The target was a DUF5615 domain-containing protein from Alphaproteobacteria.

Target sequence: MRFVVDANLPPDIADWLRSRGHDAVAVRDLGLRESPDGPIWDAALARGAVVITKDADFAMWALSRDPAPRIVWLRTGNLRRRAQLEHLDKVWLSVLNRLANDAPIVEVW

Starting nanobody, numbered sequentially along the chain: QVQLQESGGGLVQAGGSLRLSCAVSGIISDLYIIYWYRQAPGKQRELVAIIYPGGSTDYADSAKGRFTISRDNTKNTVYLQMDNLKPEDTAVYYCNAEYEYEDYWGQGTQVTVSS

The two are predicted to dock like this:
């Protein structure tokens, strides 16, 4: 599956996804590190990619815009890098299952 | 070009075993994520097991300890060994791969578990 990892998340999430065989890119690796959310949204649509973000604005846009990328919305608060990856690993199969059933937004608590 | 074909489904009594096969052509399956899904009538599609490049695996809670996904690279085939089957495992089982921004699915194989 293809992912774009938002700039306010550790790029280690993209590395972790790639180590599992996913096609993942961090926004900072696209040269969009300081970009507004619009260009990030457009890059995800162009790639057919799911956006992984902590930003509620992406989730709200996904409900109101067409076309929209699918969103994985991390609502876990301020986890340290390692704890964020460990939590994501724990729930990852559940996230993939919801995405496979065309959920527009998958919330991770 | 890329094709997946499931086989090995059938009717089995509760507590029984089946081995499903996903024959892969057009890609080398060892280089891609291969998924097993199932769908019961009137239910959403459910992810059951995953095998990654390099051979690591993930299982749904419903499958842990009973199902084993494996790969035979000499046959370019992925297997789902299903042990201690239960009536709630009754579904059509599909294998899936993603290649070059497209999803590839098999036609599915029916598994029916009678009590």
């Amino acid at each position: 599956m293809r992912f774009v990892v938002d700039a306010n998340l550790p790029p280690d999430i993209a590395d972790w996804l790639r180590s599992r065989g996913h096609d993942a890119v961090a926004v900072r690796d696209l040269g969009l590190r300081e970009s507004p959310d619009g260009p990030i949204w457009d890059a995800a649509l162009a790639r057919g990619a799911v956006v992984i973000t902590k930003d509620a604005d992406f989730a709200m846009w996904a409900l109101s815009r067409d076309p929209a990328p699918r969103i994985v919305w991390l609502r876990t608060g301020n986890l340290r890098r390692r704890a964020q990856l460990e939590h994501l690993d724990k729930v990852w199969l559940s996230v993939l299952n919801r995405l496979a059933n065309d959920a527009p937004i998958v919330e991770v608590w | 070009q890329v094709q997946l074909q499931e086989s090995g489904g059938g009717l089995v009594q509760a507590g029984g075993s089946l081995r499903l096969s996903c024959a892969v052509s057009g890609i080398i399956s060892d280089l891609y994520i291969i998924y097993w899904y199932r769908q019961a009538p009137g239910k959403q599609r459910e992810l059951v097991a995953i095998i990654y490049p390099g051979g690591s695996t993930d299982y749904a809670d419903s499958a842990k300890g009973r199902f084993t996904i494996s790969r035979d690279n000499t046959k370019n085939t992925v297997y789902l060994q299903m042990d201690n089957l239960k009536p709630e495992d009754t579904a059509v089982y599909y294998c899936n791969a993603e290649y070059e921004y497209e999803d590839y699915w098999g036609q599915g194989t029916q598994v029916t578990v009678s009590s």

All structures and changes in binding were predicted by computation, and none was measured.

## Trial 1: I33T

The starting design served as the first reference. Its CDR1 residue I33, which lay against target G21 and H22, was replaced by threonine. Predicted affinity decreased. The variant could not be placed reliably on the target, but a smaller, more polar side chain may have covered this loop less well.

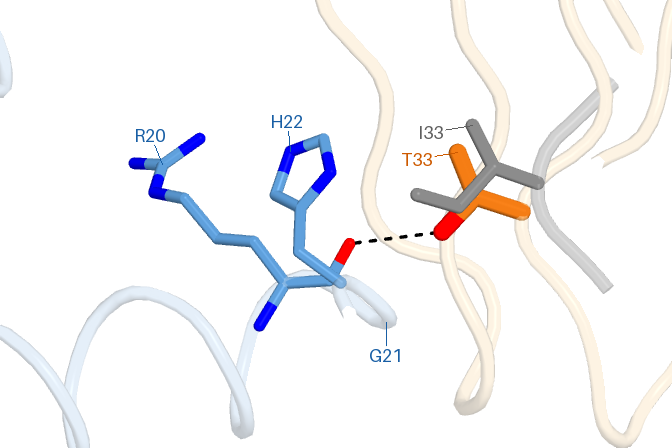
I33T near target R20, G21 and H22, with the old side chain in gray, the new one in orange and target residues in blue. The close-ups each come from a single predicted structure, whose polar contacts are dashed; the text goes by what most predictions agree on, which may be fewer bonds.

## Trial 2: G54D

G54D added an acidic side chain at a CDR2 position that had no stable target contact. Computed binding went up sharply, and the variant became the reference. D54 only grazed target S19, while binder D58 gained contact with target L93 and binder Y101 with target D23. The benefit may therefore have been indirect, arising from a change in how the binder sat.

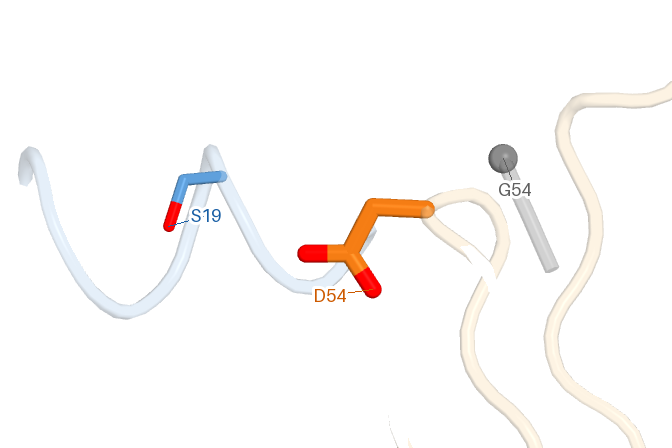
G54D beside target S19.

## Trial 3: I28T

In the reference carrying G54D, threonine replaced I28, a CDR1 residue with no persistent target contact. The two designs were comparable by the score, and I28 was kept. T28 did not engage the target either, which probably explained the indifference.

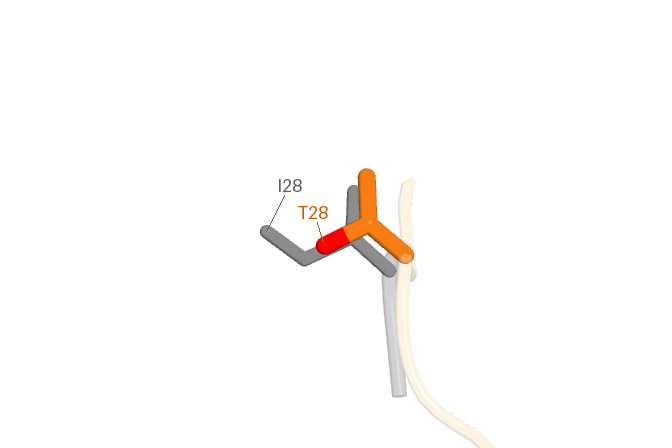
I28T, with no target residue close enough to be drawn.

## Trial 4: Y35L

Binder Y35 in CDR1, which lightly brushed target H22 and L96, was changed to leucine. The variant was predicted to bind far worse and was dropped. No reliable binding geometry emerged, and the tyrosine's marginal contacts did not explain so large a loss.

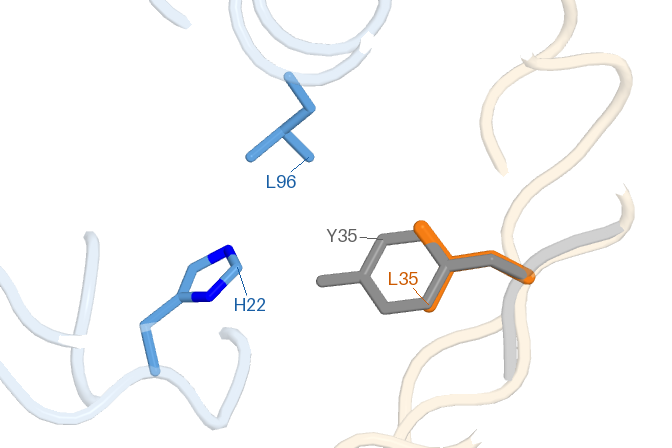
Y35L laid onto the earlier design's pose, with target H22 and L96.

## Trial 5: I33G

I33G removed the binder side chain that rested on target G21 and H22. Computed binding went down, so isoleucine stayed. G33 made no lasting contact, and target R20 lost its salt bridge to binder D58 while gaining a hydrogen bond to binder S56. Removing the nonpolar bulk probably loosened the fit around this loop.

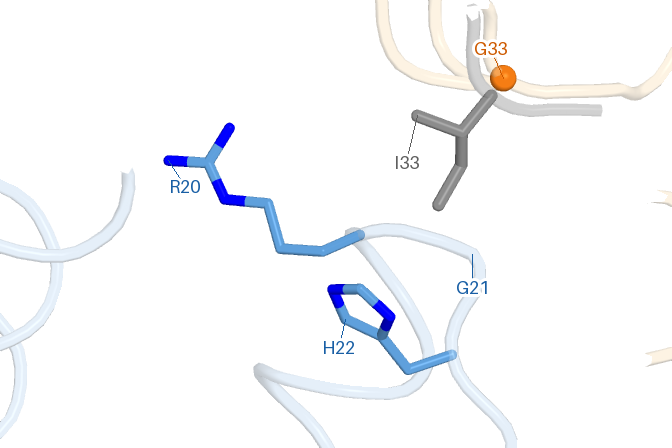
I33G with target R20, G21 and H22.

## Trial 6: D54H

Histidine took the place of binder D54, which had only glancing contact with target S19. The variant was inferior by the score and was set aside. H54 did form a hydrogen bond to the S19 backbone, but this apparently failed to make up for replacing a compact acidic group with a ring.

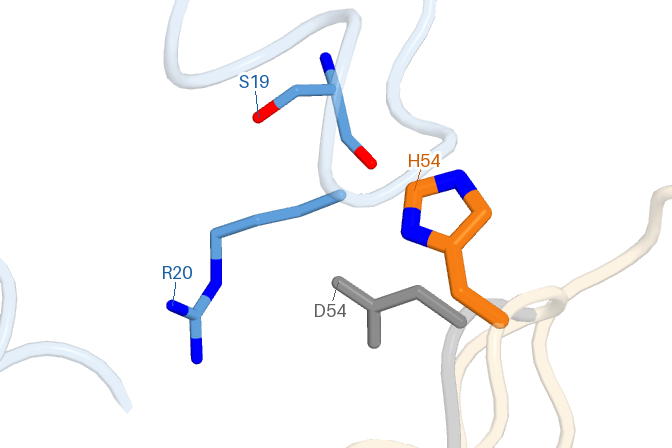
D54H with target S19 and R20.

## Trial 7: Y35H

Y35H put a smaller, more polar ring where the binder's tyrosine skimmed target H22 and L96. Predicted affinity decreased, and the reference stood. H35 had no stable contact with the target, although losing such faint contacts was not a clear explanation.

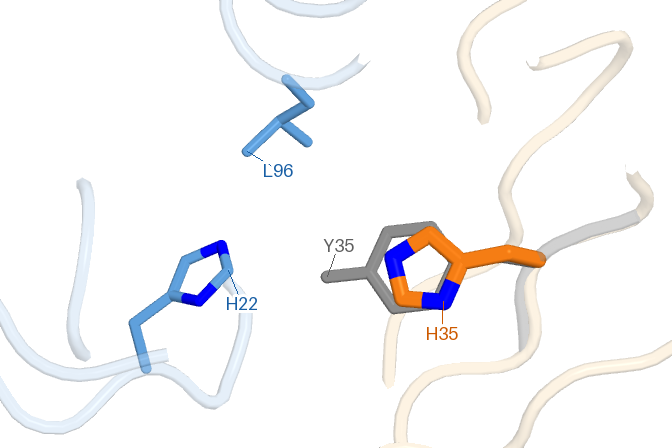
Y35H near target H22 and L96.

## Trial 8: I33L

Binder I33, in contact with target G21 and H22, was exchanged for its isomer leucine. This design was predicted to bind worse and was not kept. L33 only brushed target R20 and H22. Binder P53 gained contact with R20 and binder Y101 a backbone hydrogen bond to target R2, but the salt bridge from binder D58 to R20 was lost. Side-chain shape, beyond hydrophobicity alone, seemed to matter.

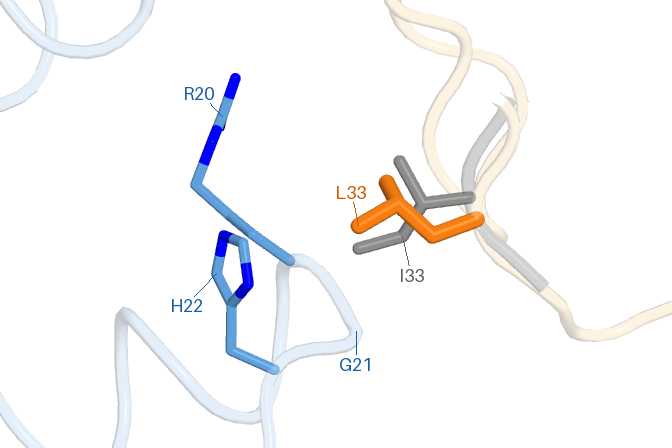
I33L alongside target R20, G21 and H22.

## Trial 9: Y101D

In CDR3, aspartate replaced Y101, which lay against target R2 and D23. Predicted affinity increased, and Y101D joined G54D in the reference. D101 stayed in contact with R2 and formed a salt bridge with it. Aspartate complements arginine in charge, but the gain could also have come from removing the bulky ring.

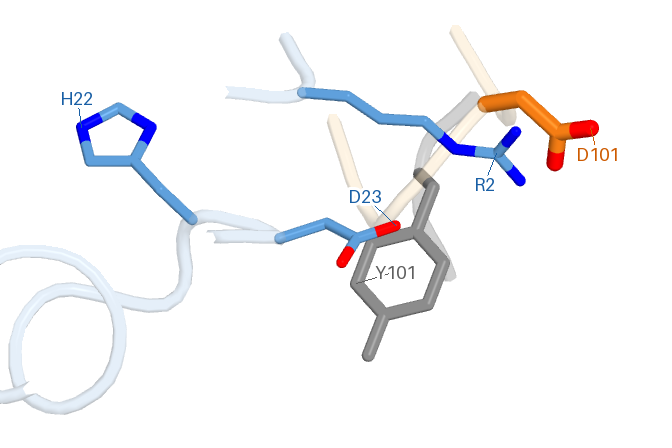
Y101D with target R2, H22 and D23.

## Trial 10: P53V

P53V altered a CDR2 residue that rested against target G21. The variant was superior by the score, making P53V/G54D/Y101D the reference. V53 contacted target R20 and G21 and formed a backbone-to-backbone hydrogen bond with R20. Binder I33, Y52 and D54 gained close contacts with target R20, W92 and S19, respectively. Proline lacks an amide hydrogen and restricts the backbone, so valine plausibly let the loop pair more closely with the target.

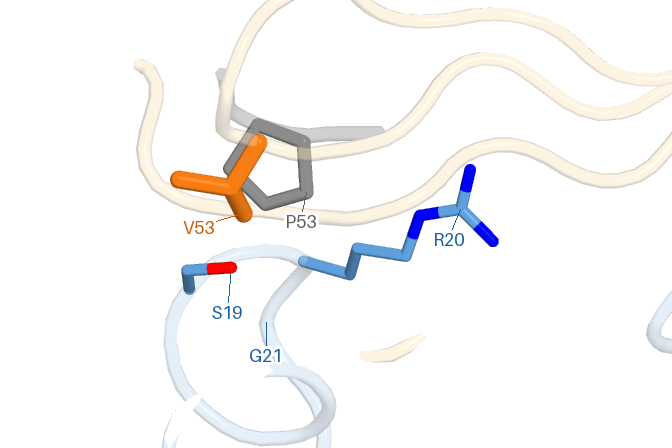
P53V beside target S19, R20 and G21.

## Trial 11: D101L

Leucine was substituted for binder D101, which in this reference touched target R2 and D23, forming a salt bridge with the former while close to the latter's like charge. Computed binding was essentially unchanged, and D101 remained. L101 touched both residues. The salt bridge was apparently dispensable, perhaps because repulsion from D23 offset it.

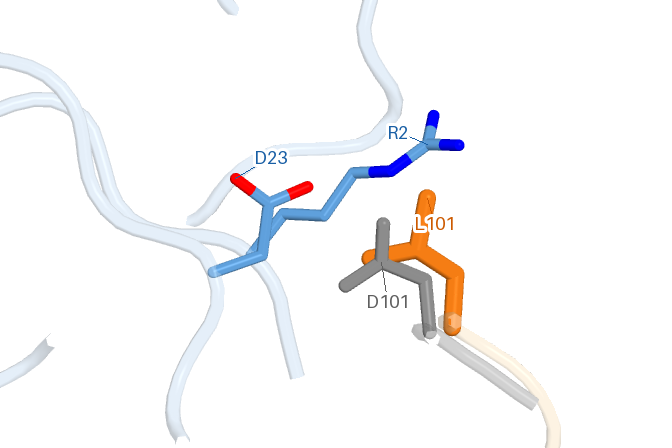
D101L with target R2 and D23.

## Trial 12: I33V

I33V shortened by one carbon the binder side chain that now spanned target R20, G21 and H22. Predicted affinity decreased, and the substitution was discarded. V33 retained only G21. Binder E98 gained contact with H22, while binder D54 lost its close fit to target S19. Valine was probably too short to cover the patch.

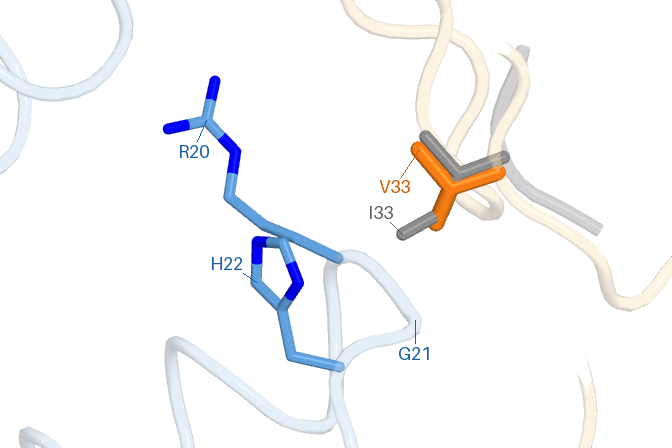
I33V near target R20, G21 and H22.

## Trial 13: I50F

Phenylalanine replaced I50, a CDR2 residue seated against L93 on a target helix. Computed binding went down steeply, so I50 was retained. The complex could not be modelled with confidence, but the larger, rigid ring may not have fitted this hydrophobic contact.

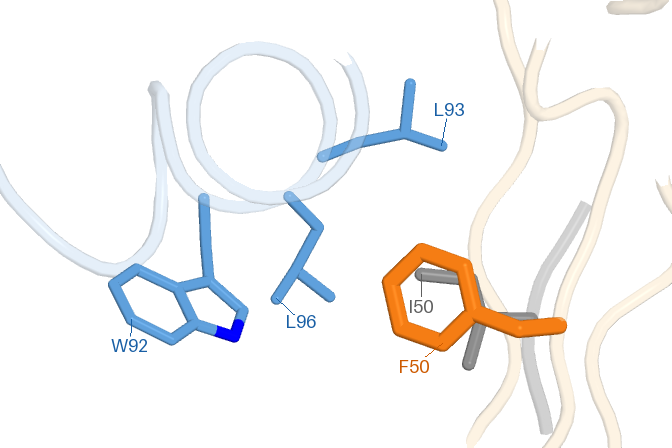
I50F with target W92, L93 and L96.

## Trial 14: E98D

E98D shortened an acidic CDR3 side chain that was hydrogen-bonded to the backbone of target M1. The variant was predicted to bind about as well as the reference, which was kept. D98 made the same hydrogen bond, suggesting that either length could deliver the carboxylate.

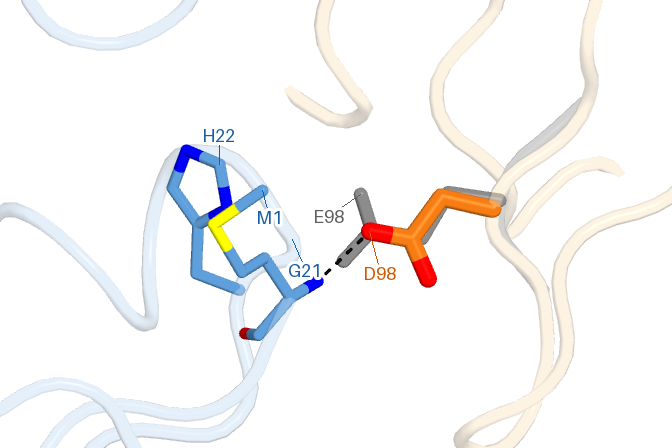
E98D near target M1, G21 and H22.

## Trial 15: D101K

D101K reversed the charge of the binder residue that paired with target R2 and sat next to target D23. Predicted affinity held roughly level, and aspartate stayed. K101 contacted both residues without the salt bridge to R2. With opposite charges side by side, this part of the target seemed to have little net charge preference.

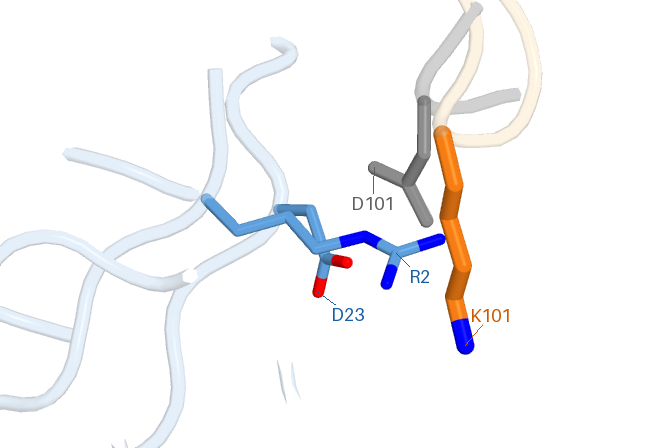
D101K beside target R2 and D23.

## Trial 16: Y52M

Binder Y52 in CDR2, which lay against target R20 and W92, was changed to methionine. The variant was markedly inferior by the score and was not carried forward. Its placement on the target was uncertain. A flat aromatic ring suits arginine and tryptophan neighbours, and a flexible chain probably could not supply the same surface.

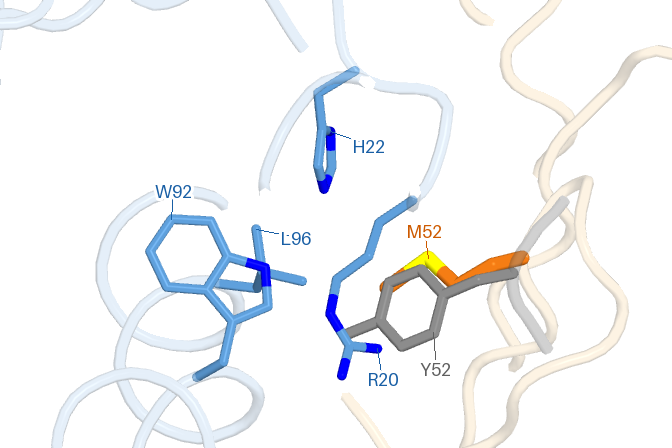
Y52M with target R20, H22, W92 and L96.

## Trial 17: D54Y

Tyrosine was introduced in place of binder D54, by now in close contact with target S19. Predicted affinity decreased greatly, leaving the reference unchanged. Y54 only grazed S19. Binder Y52 gained a hydrogen bond to target R20, but the backbone bond between binder V53 and R20 disappeared. The large ring may have displaced CDR2.

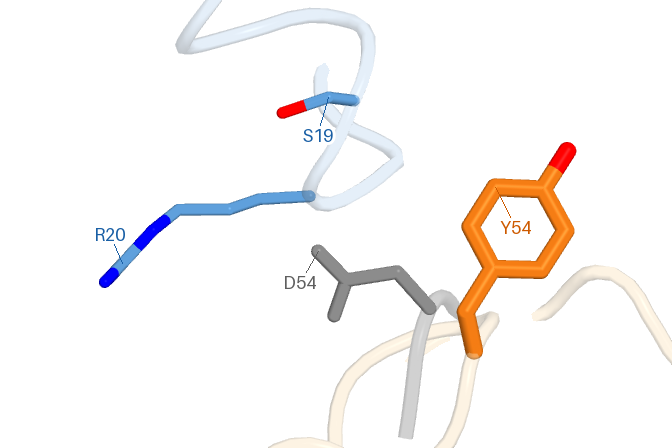
D54Y near target S19 and R20.

## Trial 18: I33L

I33L was tested again, this time in the P53V/G54D/Y101D reference, where the isoleucine touched target R20, G21 and H22. Computed binding went down, and I33 was kept. L33 contacted only G21, and the binder lost both the close fit of D54 to target S19 and the D58 salt bridge to R20. New contact from binder E98 to target M1 and a backbone hydrogen bond from binder D101 to target R2 apparently did not compensate for leucine's different branching.

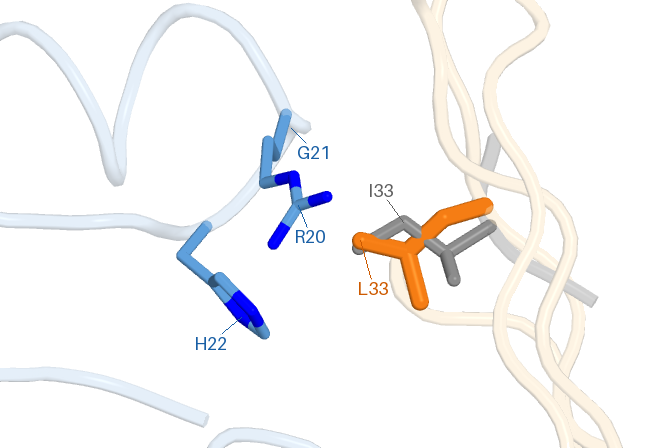
I33L with target R20, G21 and H22.

## Trial 19: Y35N

Asparagine replaced binder Y35, still in faint contact with target H22 and L96. The variant was predicted to bind about equally well, and the reference stood. N35 made no persistent target contact. The contacts did not explain why asparagine was tolerated when leucine and histidine, tested in an earlier reference, were not.

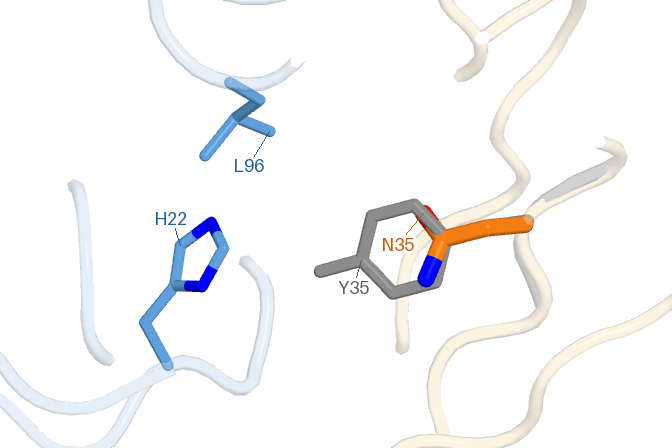
Y35N beside target H22 and L96.

## Final design and target preferences

The best design carried P53V/G54D/Y101D, had a confidently modelled interface and was predicted to bind far better than the starting nanobody.

Final sequence: QVQLQESGGGLVQAGGSLRLSCAVSGIISDLYIIYWYRQAPGKQRELVAIIYVDGSTDYADSAKGRFTISRDNTKNTVYLQMDNLKPEDTAVYYCNAEYEDEDYWGQGTQVTVSS

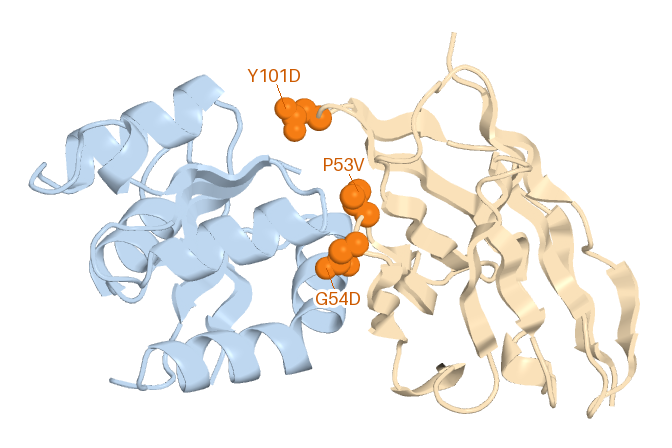
The whole final complex, with the target in pale blue, the binder in pale orange and side chains that differ from the start as orange spheres.

The predictions favored a close fit around target S19 to H22. On the binder, this meant isoleucine at 33, aromatic tyrosine at 52, valine at 53 with its backbone bonded to target R20, and compact aspartate at 54. Binder D58, which was never varied, added a salt bridge to R20.

On the target's helical surface from W92 to N101, isoleucine was favored over phenylalanine at binder position 50. Framework residues Y37, Q44, R45 and L47 supplied further contacts, including hydrogen bonds from the last two, but were not tested. In CDR3, either acidic residue served at 98, and position 101 accepted aspartate, leucine or lysine, with aspartate preferred to tyrosine.

Predicted binding argued against smaller or differently branched residues at binder position 33, the rings tried at 50 and 54, methionine at 52, and leucine or histidine at 35. Overall, the predictions appeared to favor side-chain shape and loop fit over any single added charge pair or hydrogen bond.